Side-chain swaps in an antibody Fv against Streptomyces Lsr2

This site on the Streptomyces Lsr2 protein posed a mixed chemical problem. Nonpolar side chains lay among acidic groups, arginines and exposed backbone, so a binder had to cover greasy surface without leaving the polar groups short of partners.

The target sequence was: MTERQVWEVVVEDEDGRDYVYEVDAHPQMSERTVAHQMWLKHCRDGGDALPINVAARRLEVEAA

The starting Fv was: VH: QVQLQESGPGLVKPSQTLSLTCSFSGFSTSSRNRRIGWIRQPSGKGLEWLAHIVSDDTKDYNPSLKSRLTISKDTSKNQVSLKITSVTAADTAVYFCAHGSPFFDIAVYWGQGTLVTVSS VL: DIQMTQSTSSLSASVGDRVTITCRASQSIGLGLNWYQQKPGKAVKLLIYYAYKLRSGVPSRFSGSGSGTDYTLTISSLQQEDFATYFCQQDDDGPLTFGQGTKLEIK

This is the structural model for those sequences.
């Protein structure tokens, strides 16, 4: 049974806009890897302005 | 408006410690991890990354120079400082500070640079 | 560390020319390639990120292409203000590393 690892990832663009993502990640993924994958996805699919920052934090997983 | 400004001694004698300060404005470091770093360019040569510091105090150094480098920050003053010990003529360069993502080495905003000459 | 090589250190060109500057990585860096413009006495400017995306405010005559290990910056019709030194830089892995730069000079 694979434990869910849920992250909040915030991408900030150079115009000061924030893009907030909730990401399910493999339990072995590091903060850096989660942030990098979301940065790449944002660059591919995101808005008009250059992303200048990314932050990822793991959210607490609660048992049912 | 994001701005970065380098401040340095201009002239340093061999064997001394070179101290540089980057003053920045136009972005918040209190709620977000931000990376400020130092890049240098010797005359007629390419760019060489030196070090980065993140708002959470994580530090990374160029391995070839690590033993001589110290990076630090003063959050209350919006400043990042770099010290280079035991300088030689090879440390003569224009020194830039730059802002980028904590997880990528993309240098989005740059200062104008400050020339440091190491000379007897 | 990933080595970035710009095999041409200097190019001569005239206003109106199409100019191509190349960059090679010592290992695959995917799309983790950025291009910078440097003019004497001025802050360095990021032009292109993610190999092909133009930063806002960069003229559409600039374009980037490539993936893997081989990348190009193209200026489709050179303007007077484009004479500068251009650096590639990888942000895929390890410490920040730059190409040696290509100086674009007036012919």
């Amino acid at each position: 049974m694979t434990e869910r690892q849920v992250w909040e990832v915030v991408v900030e663009d150079e115009d000061g806009r924030d893009y907030v993502y909730e990401v399910d990640a493999h339990p072995q993924m590091s903060e850096r890897t989660v942030a990098h994958q979301m940065w790449l996805k944002h660059c591919r699919d995101g808005g008009d302005a250059l992303p200048i920052n990314v932050a990822a934090r793991r959210l607490e997983v609660e048992a049912a | 408006q994001v701005q970065l400004q380098e401040s340095g001694p201009g002239l340093v004698k061999p064997s001394q410690t070179l101290s540089l300060t980057c003053s920045f404005s136009g972005f918040s470091t209190s709620s977000r991890n931000r990376r400020i770093g130092w890049i240098r360019q010797p005359s007629g040569k390419g760019l060489e990354w030196l070090a980065h510091i993140v708002s959470d105090d994580t530090k990374d150094y160029n391995p070839s120079l690590k033993s001589r480098l110290t990076i630090s920050k003063d959050t209350s003053k919006n400043q990042v400082s770099l010290k280079i010990t035991s300088v030689t003529a090879a440390d003569t360069a224009v020194y830039f500070c730059a802002h980028g993502s904590p997880f990528f080495d993309i240098a989005v905003y740059w200062g104008q640079g400050t020339l440091v000459t190491v000379s007897s | 560390d990933i080595q970035m090589t710009q095999s041409t250190s200097s190019l001569s060109a005239s206003v109106g020319d199409r100019v191509t500057i190349t960059c090679r990585a010592s290992q695959s860096i995917g799309l983790g390639l950025n291009w910078y413009q440097q003019k004497p006495g001025k802050a360095v400017k990021l032009l292109i990120y993610y190999a092909y995306k133009l930063r806002s405010g960069v003229p559409s005559r600039f374009s980037g292409s490539g993936s893997g290990t081989d990348y190009t910056l193209t200026i489709s019709s050179l303007q007077q203000e484009d004479f500068a030194t251009y650096f590639c830089q990888q942000d895929d892995d390890g410490p920040l590393t730059f190409g040696q730069g290509t100086k674009l000079e007036i012919k």

Numbering ran sequentially along each chain, not by an antibody scheme. All structures and changes in binding described here were computed, and none was measured.

At the start, heavy-chain Ser101, Pro102 and Phe103 in CDR-H3 lay against target Trp39, Asn53 and the Arg32/Ala35/Val54 patch, respectively. Heavy-chain Val108 and light-chain Leu46, Tyr49 and Arg55 gathered around target Leu50. Salt bridges joined heavy-chain Arg34 to target Glu12 and light-chain Arg55 to target Glu14. Each variant was built on the best design so far, called the reference, and compared with it.

When heavy-chain Ser101Val and Phe103Tyr were modeled together, the stability of the complex was essentially unaffected. Valine kept the contact with target Trp39 and added Ile52 and Asn53, while tyrosine kept the old ring's packing and hydrogen-bonded to target Glu31. The added contacts brought no evident gain, and the starting design remained the reference.

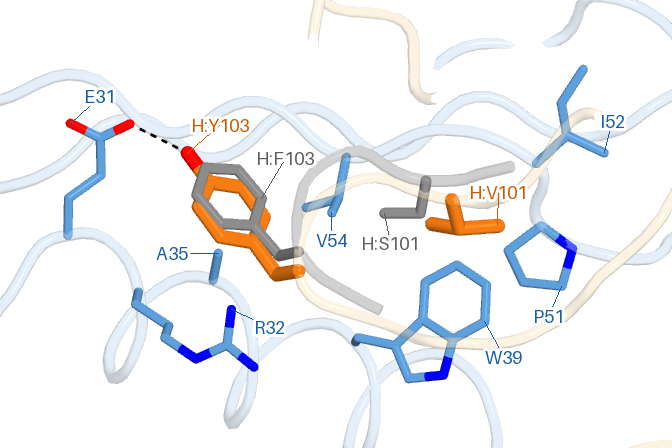
Heavy-chain Ser101Val and Phe103Tyr are shown near target Glu31, Trp39 and Ile52, with old side chains gray, new ones orange and target residues blue. Dashes in these pictures mark polar contacts in a single prediction; only those that persist from model to model count as bonds in the text.

Following light-chain Lys53Ile in CDR-L2, the Fv was predicted to bind far less tightly. Lysine had rested against target Cys43 and hydrogen-bonded to its backbone. An isoleucine side chain cannot make that bond, a possible cause, although the variant could not be placed reliably.

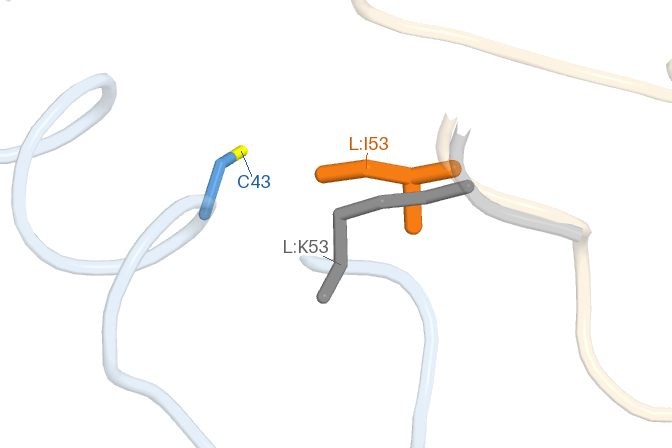
Light-chain Lys53Ile is shown beside target Cys43, with the variant laid onto the earlier pose.

Our model suggested that heavy-chain Arg32Lys in CDR-H1 hindered recognition of the target. The arginine had only grazed target Glu12 and Asn53, and the lysine variant's pose was uncertain. The charge was conserved, and these faint contacts did not explain the decline.

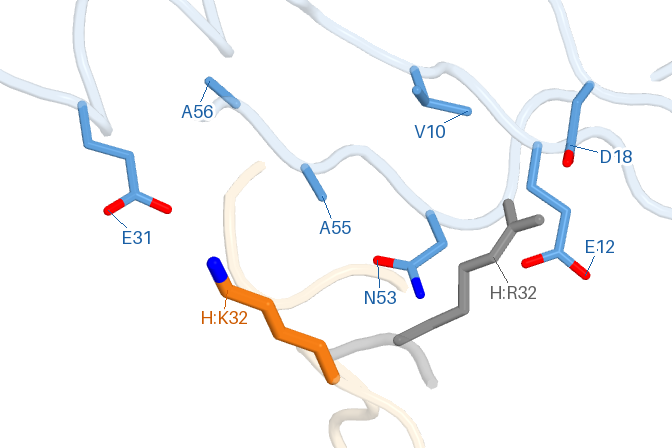
Heavy-chain Arg32Lys is shown near target Glu12, Asp18 and Asn53.

Predicted affinity with heavy-chain Phe103Tyr and light-chain Gly32Glu improved over the reference. Tyrosine again hydrogen-bonded to target Glu31. In CDR-L1, where glycine had made no steady contact, glutamate hydrogen-bonded to target His36 and lay against Leu40. Both swaps supplied polar partners for the target's helical surface, but neither was tested alone. Both were carried forward.

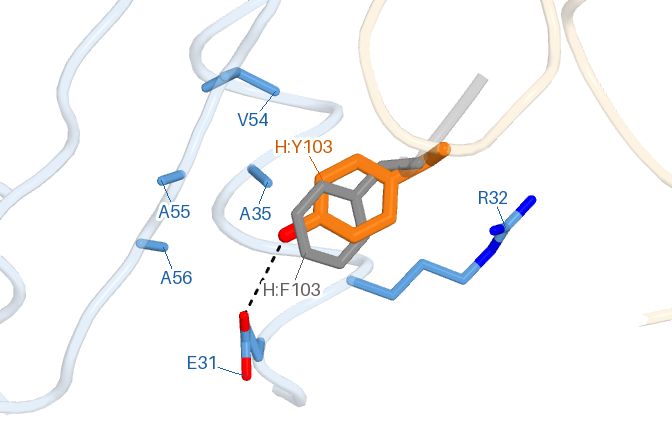
Heavy-chain Phe103Tyr is shown with target Glu31, Arg32, Ala35 and Val54.

In the model, the light-chain Tyr49Met variant seemed to bind far less strongly than the reference. This framework tyrosine had covered target Cys43, Leu50 and Pro51, and methionine gave no dependable pose. A flexible chain was probably a poor substitute for the flat ring.

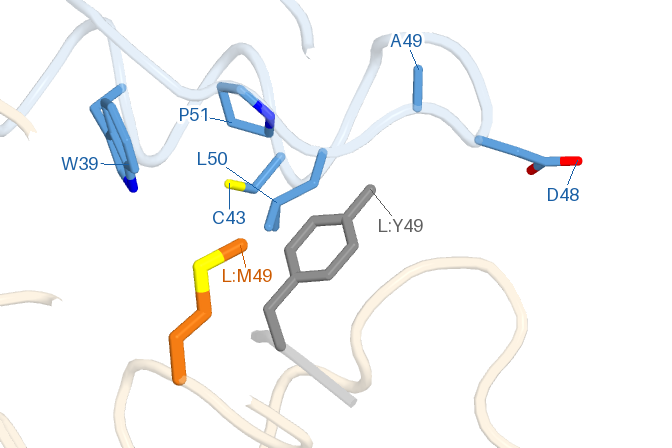
Light-chain Tyr49Met is shown with target Cys43, Leu50 and Pro51.

When heavy-chain Phe104Ala was modeled, the complex was stabilized. Phenylalanine had found no steady partner, whereas alanine sat against target Trp39. Nearby, heavy-chain Ser101 gained a hydrogen bond to the backbone of target Val54, and the backbone of heavy-chain Tyr103 gained one to target His36. Removing the bulky ring may have let CDR-H3 settle closer. This variant became the reference.

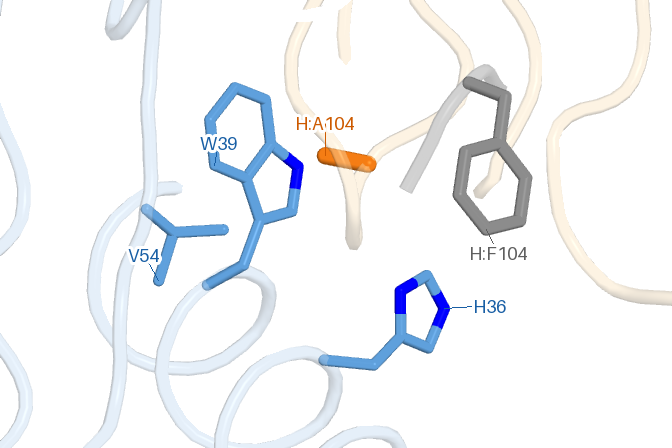
Heavy-chain Phe104Ala is shown near target His36, Trp39 and Val54, with the old binder laid onto the new pose.

Following light-chain Tyr49Trp and Lys53Leu, the Fv was expected to bind far less tightly. Both original residues had touched target Cys43, and the variant had no trustworthy pose. The larger ring may have fitted poorly, or the lysine's hydrogen bond may have been missed, but the two could not be separated.

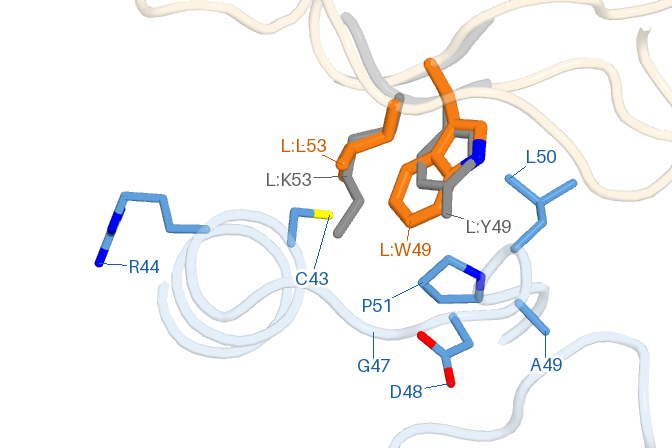
Light-chain Tyr49Trp and Lys53Leu are shown with target Cys43, Leu50 and Pro51.

Our model suggested that heavy-chain Ser101Arg with Asp105Ile hindered recognition. Arginine still touched target Trp39 and Asn53 but lost serine's bond to the Val54 backbone. Isoleucine gave up aspartate's salt bridge to target Arg32, which now lay close to heavy-chain Arg35. Making the loop more positive near a target arginine was plausibly unfavorable.

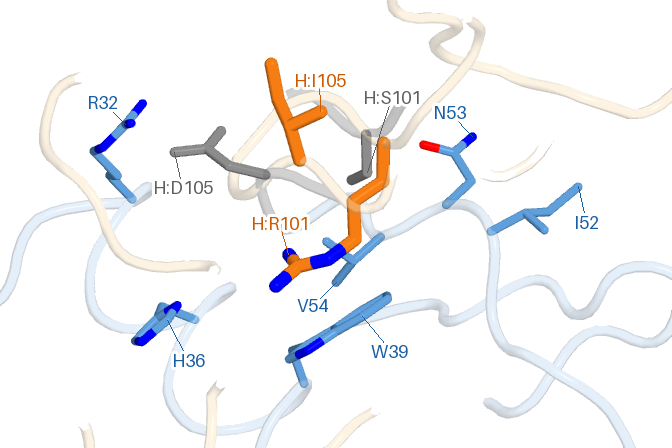
Heavy-chain Ser101Arg and Asp105Ile are shown with target Arg32, Trp39, Asn53 and Val54.

Computed affinity with light-chain Tyr50Glu declined steeply from the reference. The CDR-L2 tyrosine had spread across target Leu40, Cys43 and Arg44, while glutamate made only a salt bridge to Arg44. Heavy-chain Ser101 also lost its hold on target Asn53 and Val54. An ion pair apparently could not repay the loss of broad packing.

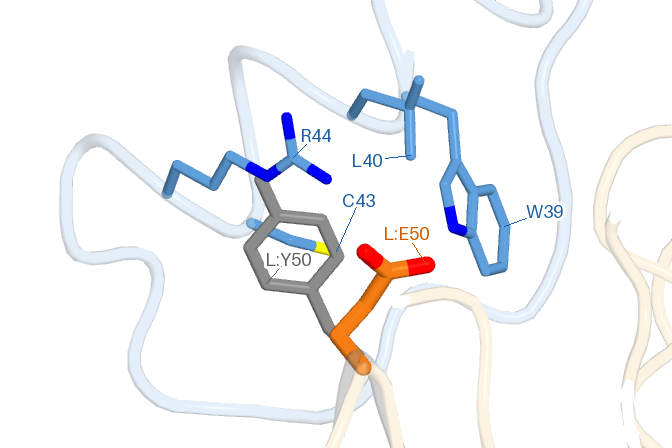
Light-chain Tyr50Glu is shown with target Leu40, Cys43 and Arg44.

The variant with heavy-chain Gly100Gln and Pro102Leu seemed, by prediction, to bind about as strongly as the reference. Glycine had brushed target Ile52, and glutamine found no lasting partner. At heavy-chain position 102, a backbone hydrogen bond moved from target Arg32 to Asn53. The loop appeared to trade comparable contacts, and neither swap was kept.

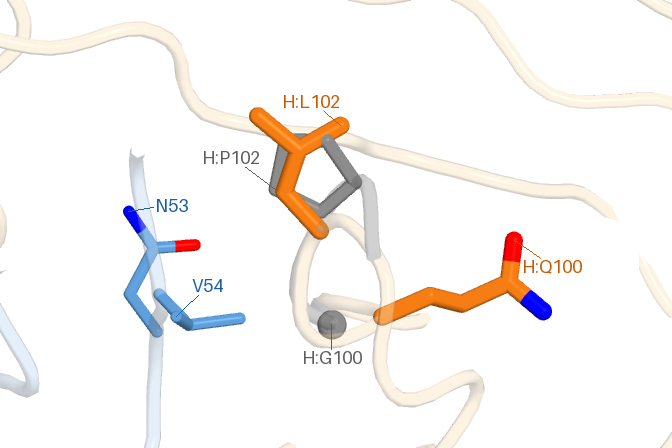
Heavy-chain Gly100Gln and Pro102Leu are shown near target Asn53 and Val54.

When heavy-chain Ser101Val was modeled alone, the complex was stabilized. Valine surrendered the hydrogen bond to target Val54 but added Ile52 to its contacts with Trp39 and Asn53, and heavy-chain Asp60 gained a salt bridge to target Arg32. A small branched side chain probably suited this largely nonpolar patch. Its earlier neutral showing beside heavy-chain Phe103Tyr suggested that the benefit depended on context, perhaps on heavy-chain Ala104. The swap joined the reference.

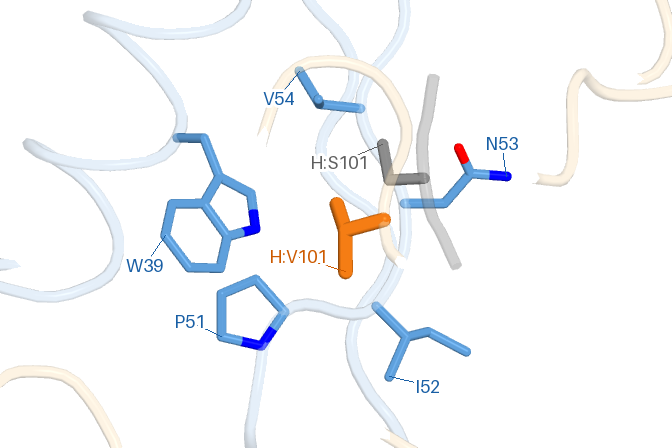
Heavy-chain Ser101Val is shown with target Trp39, Ile52 and Asn53.

Following heavy-chain Val108Tyr and light-chain Tyr49Lys, the Fv was predicted to bind far less tightly. Both old side chains had pressed against target Leu50, and neither replacement could be located with confidence. Added bulk or charge beside that leucine could have been responsible.

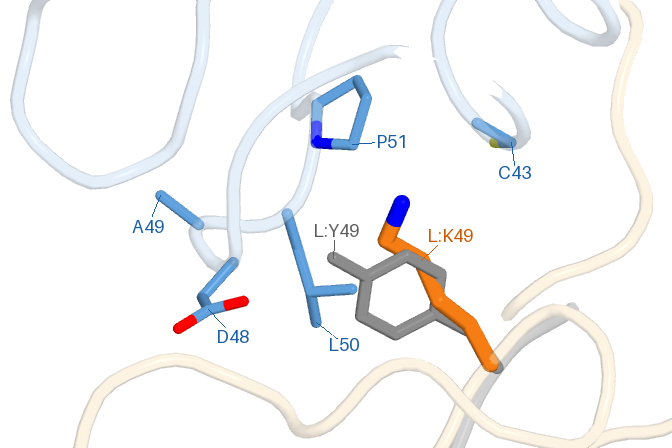
Light-chain Tyr49Lys is shown with target Cys43, Leu50 and Pro51.

Our model suggested that heavy-chain Asn33Asp hindered recognition. Asparagine's backbone had hydrogen-bonded to target Asn53, whereas aspartate held no steady contact. The flanking heavy-chain Arg32 and Arg34 lost their salt bridges to target Glu12, and the former also lost target Asp18. A negative charge likely weakened the attraction of CDR-H1 to this acidic patch.

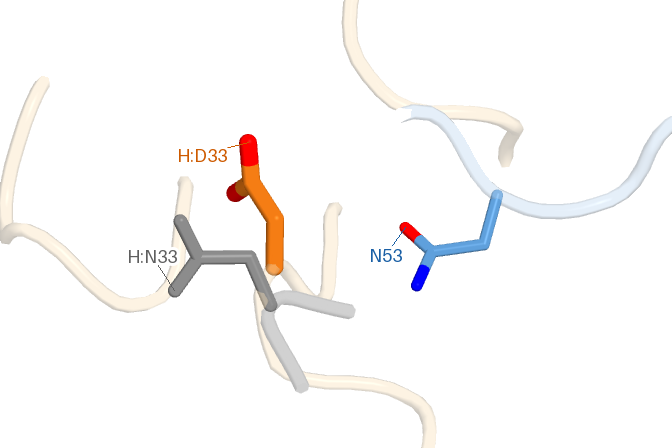
Heavy-chain Asn33Asp is shown beside target Asn53.

Predicted affinity with heavy-chain Gly100Ile showed no real departure from the reference. Glycine had scarcely reached target Ile52, and isoleucine, like glutamine before it, engaged nothing steadily. New hydrogen bonds elsewhere to the backbone of target Ile52 and Val54 may have offset lost salt bridges to Glu12. The reference stood.

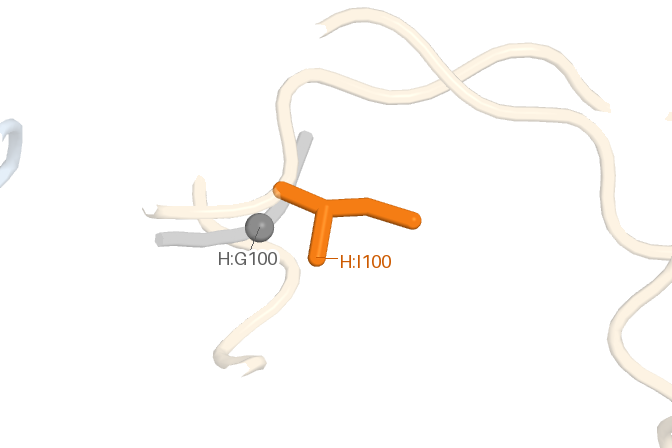
Heavy-chain Gly100Ile is shown with no target residue close enough to be drawn.

In the model, the light-chain Gly94Glu variant seemed to bind about as strongly as the reference. This CDR-L3 position went from no steady contact to a salt bridge with target Arg32. That arginine already had an acidic partner, so another may have barely repaid the cost of shedding water. The swap was not kept.

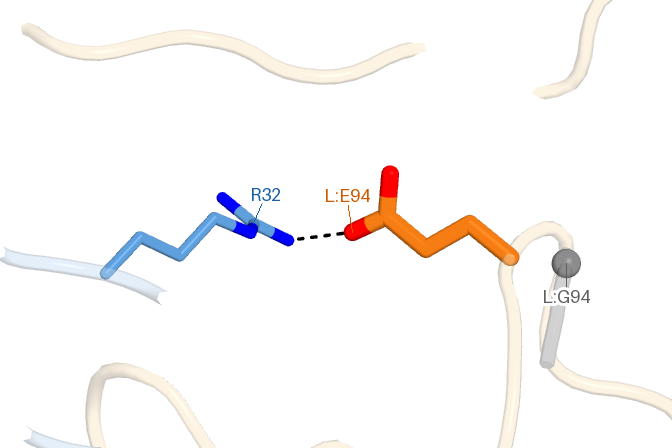
Light-chain Gly94Glu is shown beside target Arg32.

When heavy-chain Arg34Ser and light-chain Glu32Asn were modeled, the complex was strongly destabilized. Serine lost the salt bridge to target Glu12, and neighboring heavy-chain Arg32 and Asn33 lost their polar contacts too. The new asparagine dropped the bond to target His36 and only skimmed Leu40. Two patches were disturbed at once, leaving each swap's share unknown.

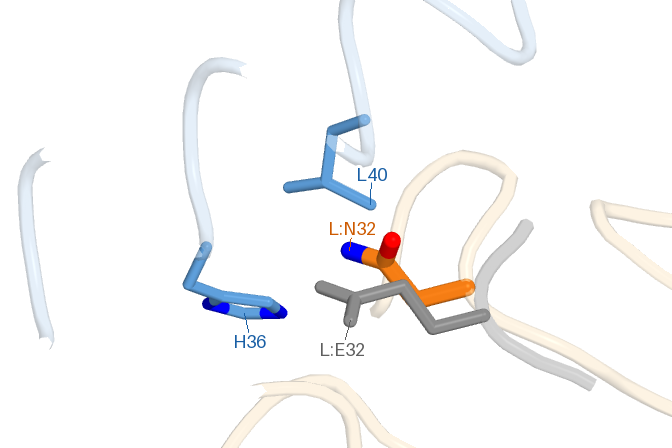
Light-chain Glu32Asn is shown with target His36 and Leu40.

Following heavy-chain Thr58Glu and light-chain Asp91Ala, the Fv was predicted to bind more tightly. In CDR-H2, glutamate formed a salt bridge to target Arg32 where threonine had made no steady contact. In CDR-L3, aspartate had grazed target His36 and Trp39, and alanine had no lasting partner. Heavy-chain His99 and Val108 also came against target Ile52. The new ion pair, the removal of a charge near tryptophan, or both may have helped. Both swaps were kept.

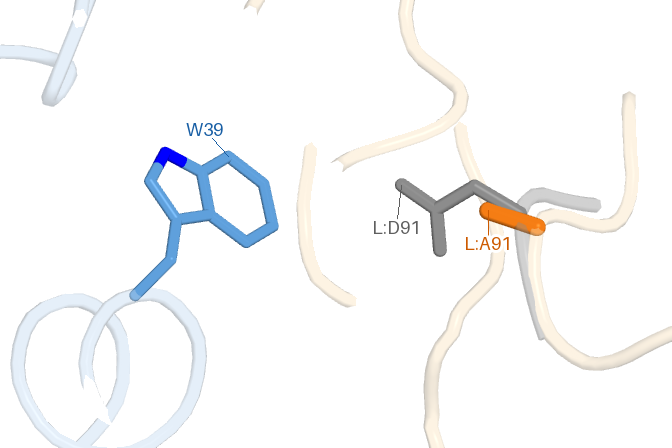
Light-chain Asp91Ala is shown near target Trp39.

That variant was the best overall, with a confidently modeled interface and far better predicted binding than the start. It carried heavy-chain Thr58Glu, Ser101Val, Phe103Tyr and Phe104Ala, with light-chain Gly32Glu and Asp91Ala.

Its sequence was: VH: QVQLQESGPGLVKPSQTLSLTCSFSGFSTSSRNRRIGWIRQPSGKGLEWLAHIVSDDEKDYNPSLKSRLTISKDTSKNQVSLKITSVTAADTAVYFCAHGVPYADIAVYWGQGTLVTVSS VL: DIQMTQSTSSLSASVGDRVTITCRASQSIGLELNWYQQKPGKAVKLLIYYAYKLRSGVPSRFSGSGSGTDYTLTISSLQQEDFATYFCQQADDGPLTFGQGTKLEIK

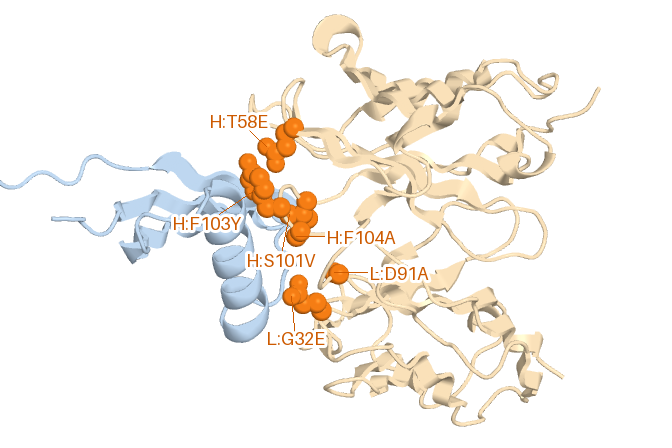
The whole final complex is shown with the target pale blue, the binder pale orange and side chains that differ from the start as orange spheres.

The predictions favored small nonpolar side chains at heavy-chain 101 and 104 against target Trp39, and tyrosines at light-chain 49 and 50 over the surface formed by target Leu40, Cys43, Leu50 and Pro51. They favored hydrogen-bonding partners around this core: light-chain Lys53 for the backbone of target Cys43 and, as a pair, heavy-chain Tyr103 and light-chain Glu32 for target Glu31 and His36. Charge was best matched locally, with heavy-chain Arg32 and Arg34 facing the target's Glu12/Asp18 patch and acids at heavy-chain 58 and 60 facing target Arg32. The predictions argued against replacing those light-chain tyrosines or the lysine, placing an acid between the CDR-H1 arginines, or making CDR-H3 more positive. They also gave no reason to add a salt bridge for its own sake, least of all at the expense of aromatic packing.